# Tuning a nanobody against a Haloplanus TrkA family protein

The target is a TrkA family potassium uptake protein from Haloplanus, though the sequence used here may be just one domain of it. The site is mostly helical, with leucine, valine and alanine side chains lying among charged and polar ones. Nobody has measured binding here, so every structure and outcome below is a computed prediction.

Target sequence: MKIRSLRRSTDETTDDGSGVDFCVLGGGPVAAAIARSLHADGHLVTAVDEGSDGAADHRVVRGDPTDLQQLAAADIGDGSTVIVATPRDERNLLLAQLVRTHFGVADVVVRVNDPDRHDVVAAAGHDPFCVSTALSTALVDELTRPVRENA

Starting nanobody, 125 residues: QVQLQESGGGLVQAGGSLRLSCAASGRNFIIIVMGWFRKAPGKEREFVAAINWDTGSTYYADSVKGRFAFSRDNAKNTVYLQMNSLKPEDTAVYYCVAFAIILRGGGSPEGDFYWGQGTQVTVSS

Predicted starting complex, target first:
Amino acid sequence: MKIRSLRRSTDETTDDGSGVDFCVLGGGPVAAAIARSLHADGHLVTAVDEGSDGAADHRVVRGDPTDLQQLAAADIGDGSTVIVATPRDERNLLLAQLVRTHFGVADVVVRVNDPDRHDVVAAAGHDPFCVSTALSTALVDELTRPVRENA
Amino acid sequence: QVQLQESGGGLVQAGGSLRLSCAASGRNFIIIVMGWFRKAPGKEREFVAAINWDTGSTYYADSVKGRFAFSRDNAKNTVYLQMNSLKPEDTAVYYCVAFAIILRGGGSPEGDFYWGQGTQVTVSS
């Protein structure tokens, strides 16, 4: 388990452990897939999503994530990782700044769509995740992976 | 709206120095990051250097570390890039970039990336 083993012996009175493990900001298929996958792996997840009323097994706060009332409803704690995953880089960096400023979260992962913005996001103090770089790396790694032994 | 104006480019011999400047102007904004990118003919635009406006932390591309030095004047919303020990491969158009948040009073905050028009740096051998 690469992510910390959370909630093992926790009780409801632990304030340091309060809040979700992950909060995913933004709507759309990428954000939804991230939230669903983290939830399926056993983490406490809240998504903040303006859009779909689609069924989800994790908690969804419906609203604009730039609205601080919506962010306050997302149960973000000091130990939370916030993932900002909208399709728009300028919106994502704005959201990262808001979350870090108002909730003191140390771990903010920011989806970057334009590679030219990666180092600007890093300089702002966040952890950039460039979708085009990640996709090309994963695809090339898969295509050039040594052939597995079936026998 | 934020506008970025670069200056200080020019022609210099290899081993020489130049100082670029970039001034941010506009109404009711807060700078989060300012920095520099460069674009050489036939190459993709690449990161050069940036400064976190709040912490003052500076970041440099490996190709310029130790040769370029970033500084700023907070009162003027201006950054400077001192470029020393220049090489022909430093020849490029240098673009200032900023991410800034626009203060609107009431309503949701807005942020965006802003780019200057670029300044040519040419290093002759």

Numbering runs sequentially along each chain and follows no antibody scheme. The site spans target residues Asp89 to Leu98 and Asp116 to Gly125. Every substitution is in the binder, and each mutant is built on and compared with the current lead, initially the starting nanobody.

## Val33 to Leu

Val33, in CDR1, rests against the target's Val120, Ala123 and Ala124. The Leu33 mutant is predicted to be a much weaker hit than the current lead, and it has no reliable binding pose. Leucine is just as hydrophobic but longer and differently branched, so shape is the likely problem.

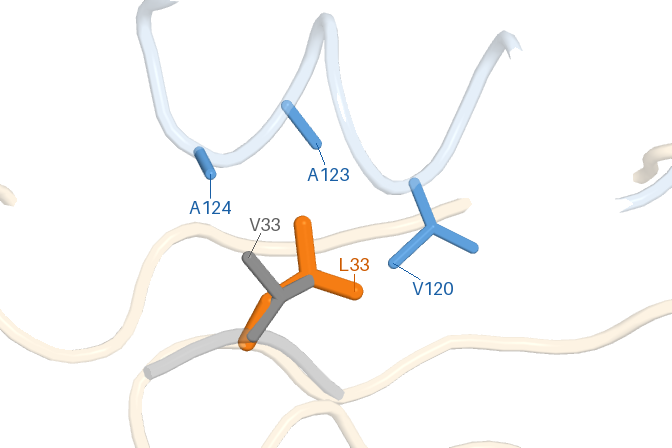
Val33 to Leu, overlaid on the earlier pose by target Val120, Ala123 and Ala124, with the old side chain gray, the new one orange and target residues blue. The close-ups each come from a single predicted structure, whose polar contacts are dashed; the description keeps to bonds found in a majority of the models.

## Thr58 to Val

Thr58, in CDR2, makes no consistent contact with the target. Introducing valine is predicted to raise binding, and this mutant becomes the current lead. Val58 doesn't engage the target either, so the contacts can't explain the gain. Trading a hydroxyl for a methyl may act indirectly, through the nanobody's own structure.

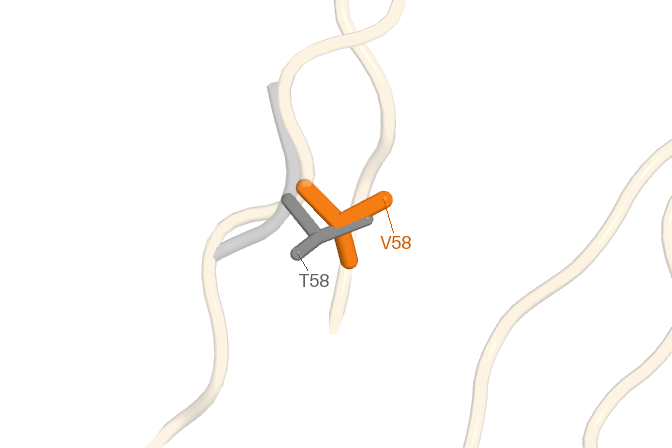
Thr58 to Val, with no target residue near enough to draw.

## Phe99 to Glu

Phe99, in CDR3, lies against the target's Glu90, Leu93 and Leu94. With glutamate there, the mutant is expected to bind far more weakly than the current lead. No convincing complex emerges. The substitution removes a broad nonpolar ring and would put a negative charge beside the leucines and the acidic Glu90, and either could hurt.

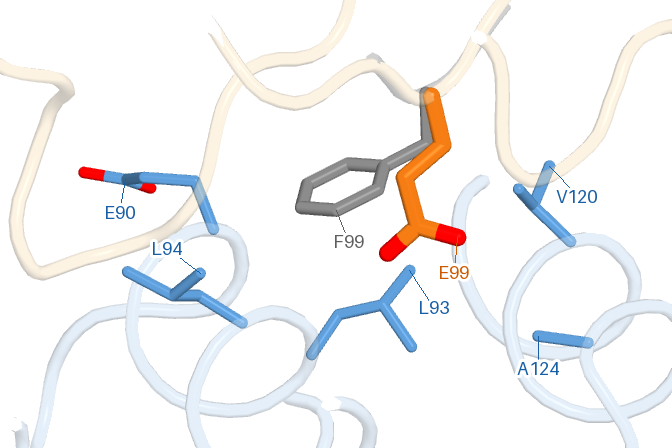
Phe99 to Glu, overlaid on the earlier pose near target Glu90, Leu93 and Leu94.

## Gly111 to Tyr

Gly111, in CDR3, only grazes the target's Glu90 and Leu94. Compared with the current lead, tyrosine here produces much looser predicted binding, and the model can't place the nanobody with confidence. There may be no room for a ring, or the loop may need backbone angles that glycine adopts most easily.

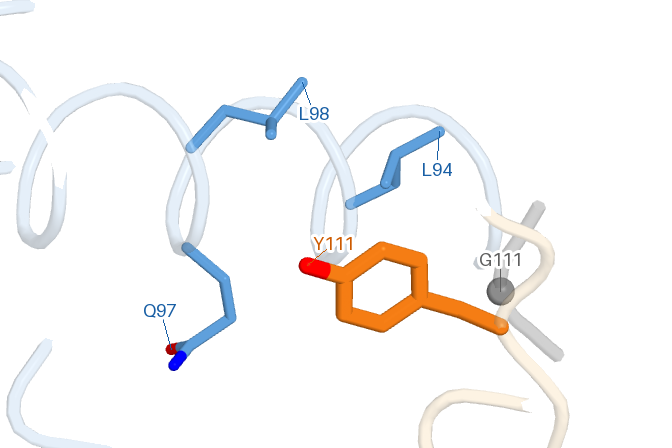
Gly111 to Tyr, beside target Leu94, Gln97 and Leu98.

## Phe99 to Arg

Arginine replaces the ring that covers the target's Glu90, Leu93 and Leu94. This mutant is a far weaker predicted hit than the current lead, with no dependable pose. A positive charge could in principle pair with Glu90, but both charges fare badly here, which suggests that nonpolar packing on the leucines matters more.

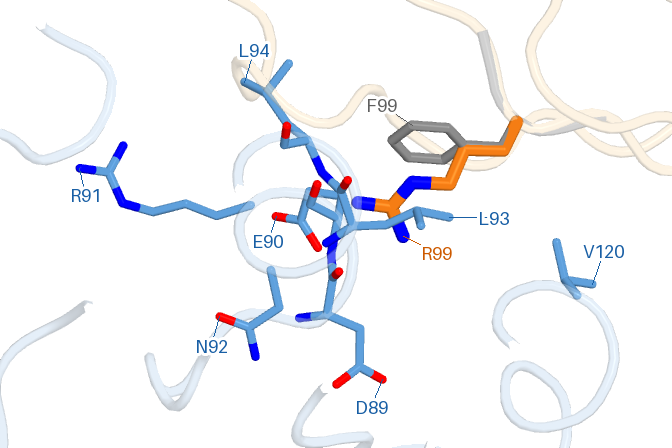
Phe99 to Arg, overlaid on the earlier pose near target Glu90, Leu93 and Leu94.

## Phe99 to Leu

This substitution keeps position 99 hydrophobic where it meets the target's Glu90, Leu93 and Leu94. Introducing leucine is expected to lower binding sharply, and the placement is again uncertain. Hydrophobicity alone seems insufficient, so the size and flat face of phenylalanine probably count too.

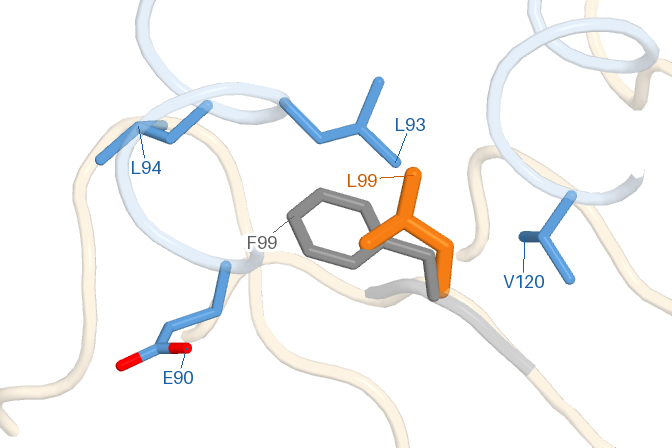
Phe99 to Leu, overlaid on the earlier pose by target Glu90, Leu93, Leu94 and Val120.

## Asn52 to Asp

Asn52, in CDR2, hydrogen-bonds to the backbone of the target's Ala123 and Ala124, at the end of a helix. The Asp52 mutant is modelled as binding much more weakly than the current lead, without settling into a clear pose. A helix's C-terminal end exposes carbonyl oxygens, and asparagine's amide can donate hydrogen bonds to them. Aspartate has nearly the same shape but can't donate, and its charge is probably repelled.

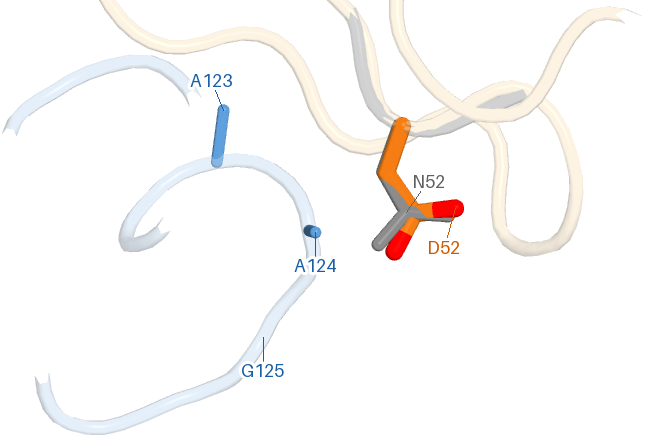
Asn52 to Asp, overlaid on the earlier pose by target Ala123, Ala124 and Gly125.

## Pro109 to Leu

Pro109, in CDR3, sits against the target's Leu94 and Leu98. Leucine here produces tighter predicted binding than the current lead, so it is carried forward along with Val58. Oddly, Leu109 only brushes those same leucines, so extra packing doesn't account for the gain. Removing proline's backbone constraint may let the loop sit more comfortably.

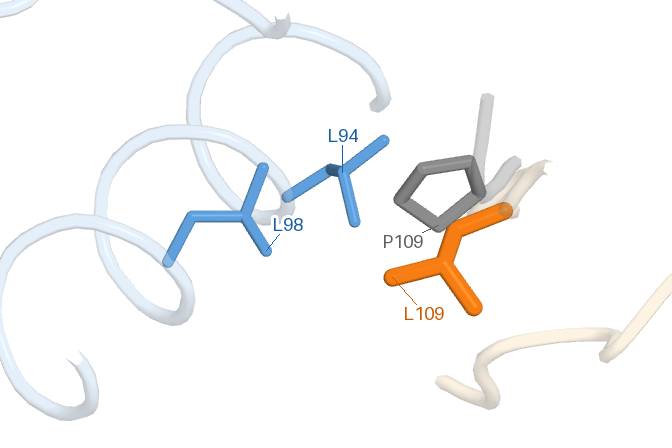
Pro109 to Leu, next to target Leu94 and Leu98.

## Gly105 to Pro

Gly105 is in CDR3 and has no lasting contact with the target. The Pro105 mutant is predicted to be a hit comparable to the current lead, which stays unchanged. Proline makes no steady contact either, and this part of the loop apparently accepts a stiffer backbone.

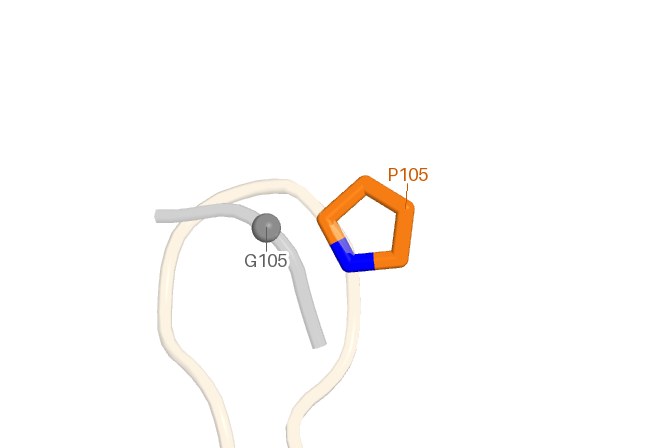
Gly105 to Pro, with no target residue within drawing range.

## Tyr59 to His

Tyr59, in CDR2, leans on the target's Ala123. Introducing histidine is expected to leave binding about intact, and the current lead keeps tyrosine. His59 has no consistent target contact, which suggests that touching Ala123 from this position contributes little.

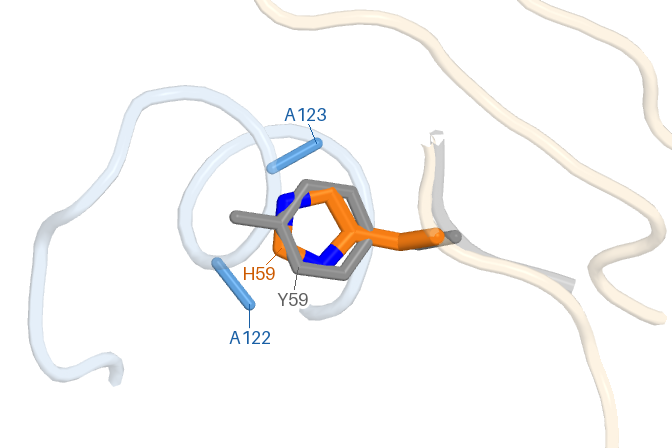
Tyr59 to His, near target Ala122 and Ala123.

## Phe99 to Leu, with Leu109 present

The same substitution is now made in a lead carrying Leu109, where Phe99 still meets the target's Glu90, Leu93 and Leu94. The mutant is predicted to bind far more weakly than the current lead. This time there is a pose to inspect: Leu99 keeps Leu93 and reaches Val120 but gives up Glu90 and Leu94, while the binder's Phe113 picks up target Val121. The smaller side chain seems unable to span the patch that the ring covers.

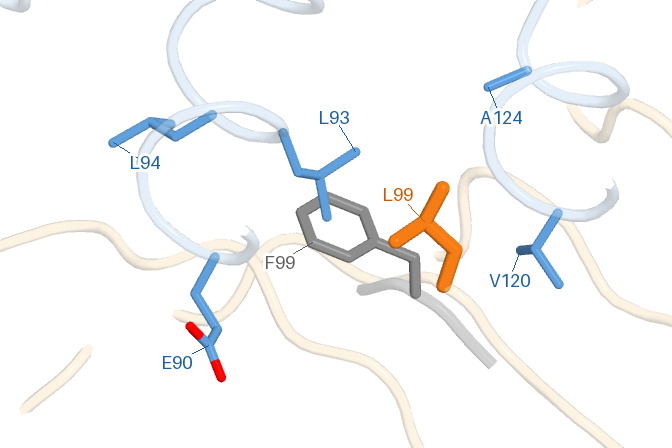
Phe99 to Leu, among target Glu90, Leu93, Leu94, Val120 and Ala124.

## Phe113 to Leu

Phe113, in CDR3, reaches across both stretches of the site, touching the target's Asp89, Glu90, Leu93, Arg117 and Val120. Compared with the current lead, leucine produces much looser computed binding.

Leu113 holds on to Leu93, Arg117 and Val120 but loses Asp89 and Glu90. The binder's Phe99 also trades Glu90 and Leu94 for Gln97, Val120 and Ala124, and its Val97 comes off Val120. The ring at 113 therefore probably helps position its neighbors as well as making its own contacts.

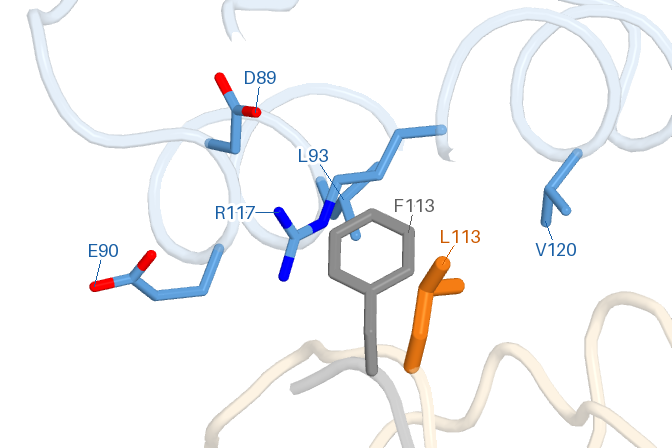
Phe113 to Leu, with target Asp89, Glu90, Leu93, Arg117 and Val120.

## Gly111 to His

Histidine goes in where glycine lightly touches the target's Glu90 and Leu94. The result is a much weaker predicted hit than the current lead, with no trustworthy pose. Histidine is smaller than tyrosine yet is also poorly tolerated, consistent with either tight space or a backbone that needs glycine.

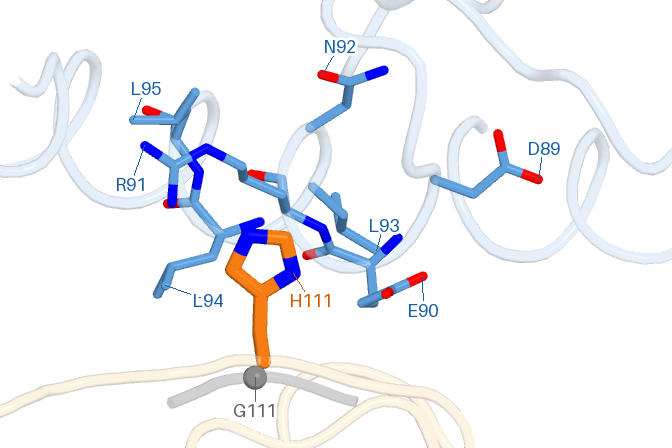
Gly111 to His, overlaid on the earlier pose along target Asp89 to Leu95.

## Val33 to Ala

This shortens the side chain facing the target's Val120, Ala123 and Ala124. Introducing alanine is predicted to lower binding greatly, and the nanobody's position becomes uncertain. Alanine likely leaves a gap where leucine would crowd, so the spot appears sized for valine.

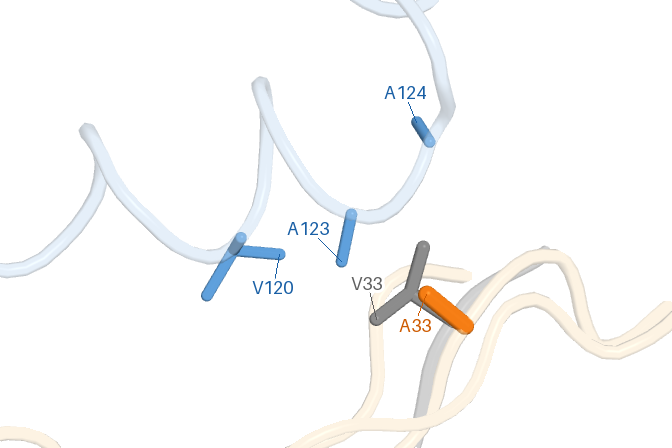
Val33 to Ala, overlaid on the earlier pose by target Val120, Ala123 and Ala124.

## Tyr59 to Ile

A branched aliphatic side chain replaces the ring resting on the target's Ala123. This mutant is expected to bind more weakly than the current lead, even though Ile59 touches Ala122 as well as Ala123. Since histidine holds up without steady contact, target packing doesn't explain this position. A flat, partly polar ring may simply suit the local nanobody surface better.

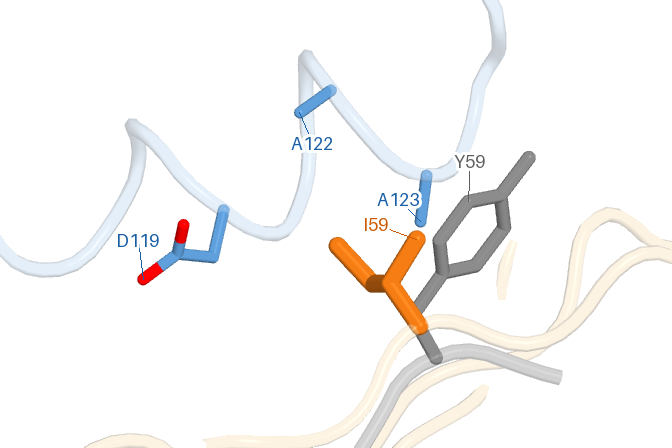
Tyr59 to Ile, beside target Asp119, Ala122 and Ala123.

## Asn52 to Tyr

Tyrosine replaces the amide that bonds to the backbone of the target's Ala123 and Ala124. Relative to the current lead, it produces far looser predicted binding, and no well-defined complex forms. Its hydroxyl can donate a hydrogen bond, but probably sits too far out, on a ring too bulky for the helix end.

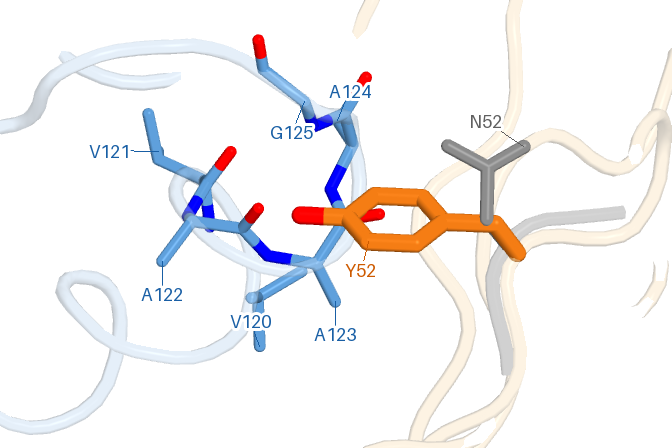
Asn52 to Tyr, overlaid on the earlier pose along target Val120 to Gly125.

## Asn52 to Ser

Here a short hydroxyl side chain takes the place of the asparagine bonded to target Ala123 and Ala124. The mutant is a weaker predicted hit than the current lead, though the drop is smaller than with aspartate or tyrosine. Ser52 just skims Ala123, and the backbone hydrogen bonds are gone. Serine presumably avoids both repulsion and crowding but lacks the reach.

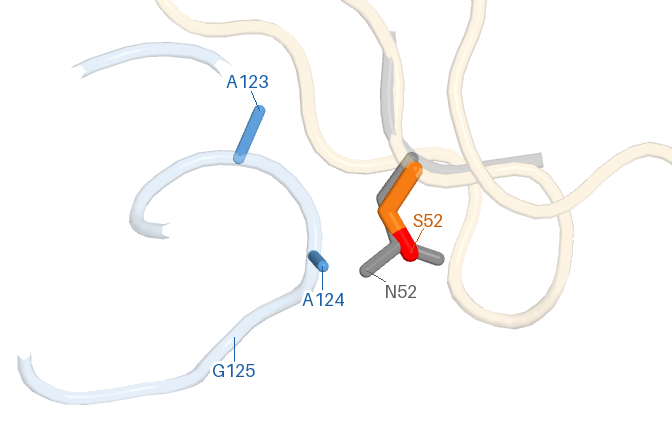
Asn52 to Ser, near target Ala123, Ala124 and Gly125.

## Phe113 to Arg

Arginine replaces the ring lying among the target's Asp89, Glu90, Leu93, Arg117 and Val120. Introducing it is expected to lower binding drastically, leaving no credible pose. The nearby acids might look like partners, but the charge would also face Arg117, Leu93 and Val120. As with leucine, losing the ring's broad packing is a likely cause.

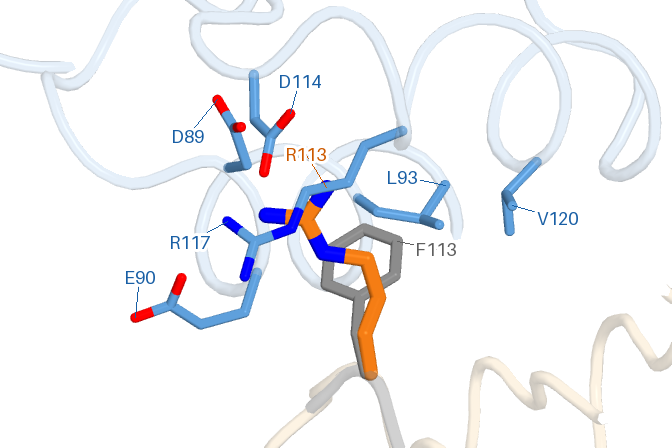
Phe113 to Arg, overlaid on the earlier pose among target Asp89, Glu90, Leu93, Arg117 and Val120.

## The resulting design and what the target wants

The best design overall carries Thr58 to Val and Pro109 to Leu. It is predicted to bind far better than the starting nanobody, with a confidently modelled interface.

Final sequence: QVQLQESGGGLVQAGGSLRLSCAASGRNFIIIVMGWFRKAPGKEREFVAAINWDTGSVYYADSVKGRFAFSRDNAKNTVYLQMNSLKPEDTAVYYCVAFAIILRGGGSLEGDFYWGQGTQVTVSS

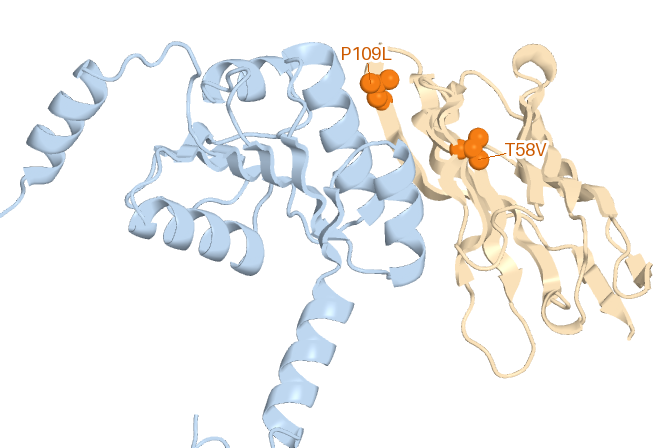
The whole final complex, with the target pale blue, the binder pale orange and the side chains that differ from the start as orange spheres.

The predictions favor phenylalanine at binder positions 99 and 113, covering target Leu93 and its neighbors Glu90, Leu94 and Val120. They favor a snug valine at 33 against Val120, Ala123 and Ala124, and asparagine at 52 as a neutral partner for the backbone at the helix end. Glycine is preferred at 111, although only ring-bearing replacements were tried.

Other binder contacts persist but go untested: Ile32 and Ile101 on Gln97, Val97 on Val120, and framework Phe37, Arg45 and Phe47 around Asp116 to Val120. The binder's Asp112 also stays close to the like-charged Glu90.

The models argue against charge or smaller side chains at 99 and 113, resizing Val33, replacing Asn52, adding bulk at 111 and isoleucine at 59. They tolerate His59 and Pro105, and they favor Val58 and Leu109, both of which make little or no contact with the target.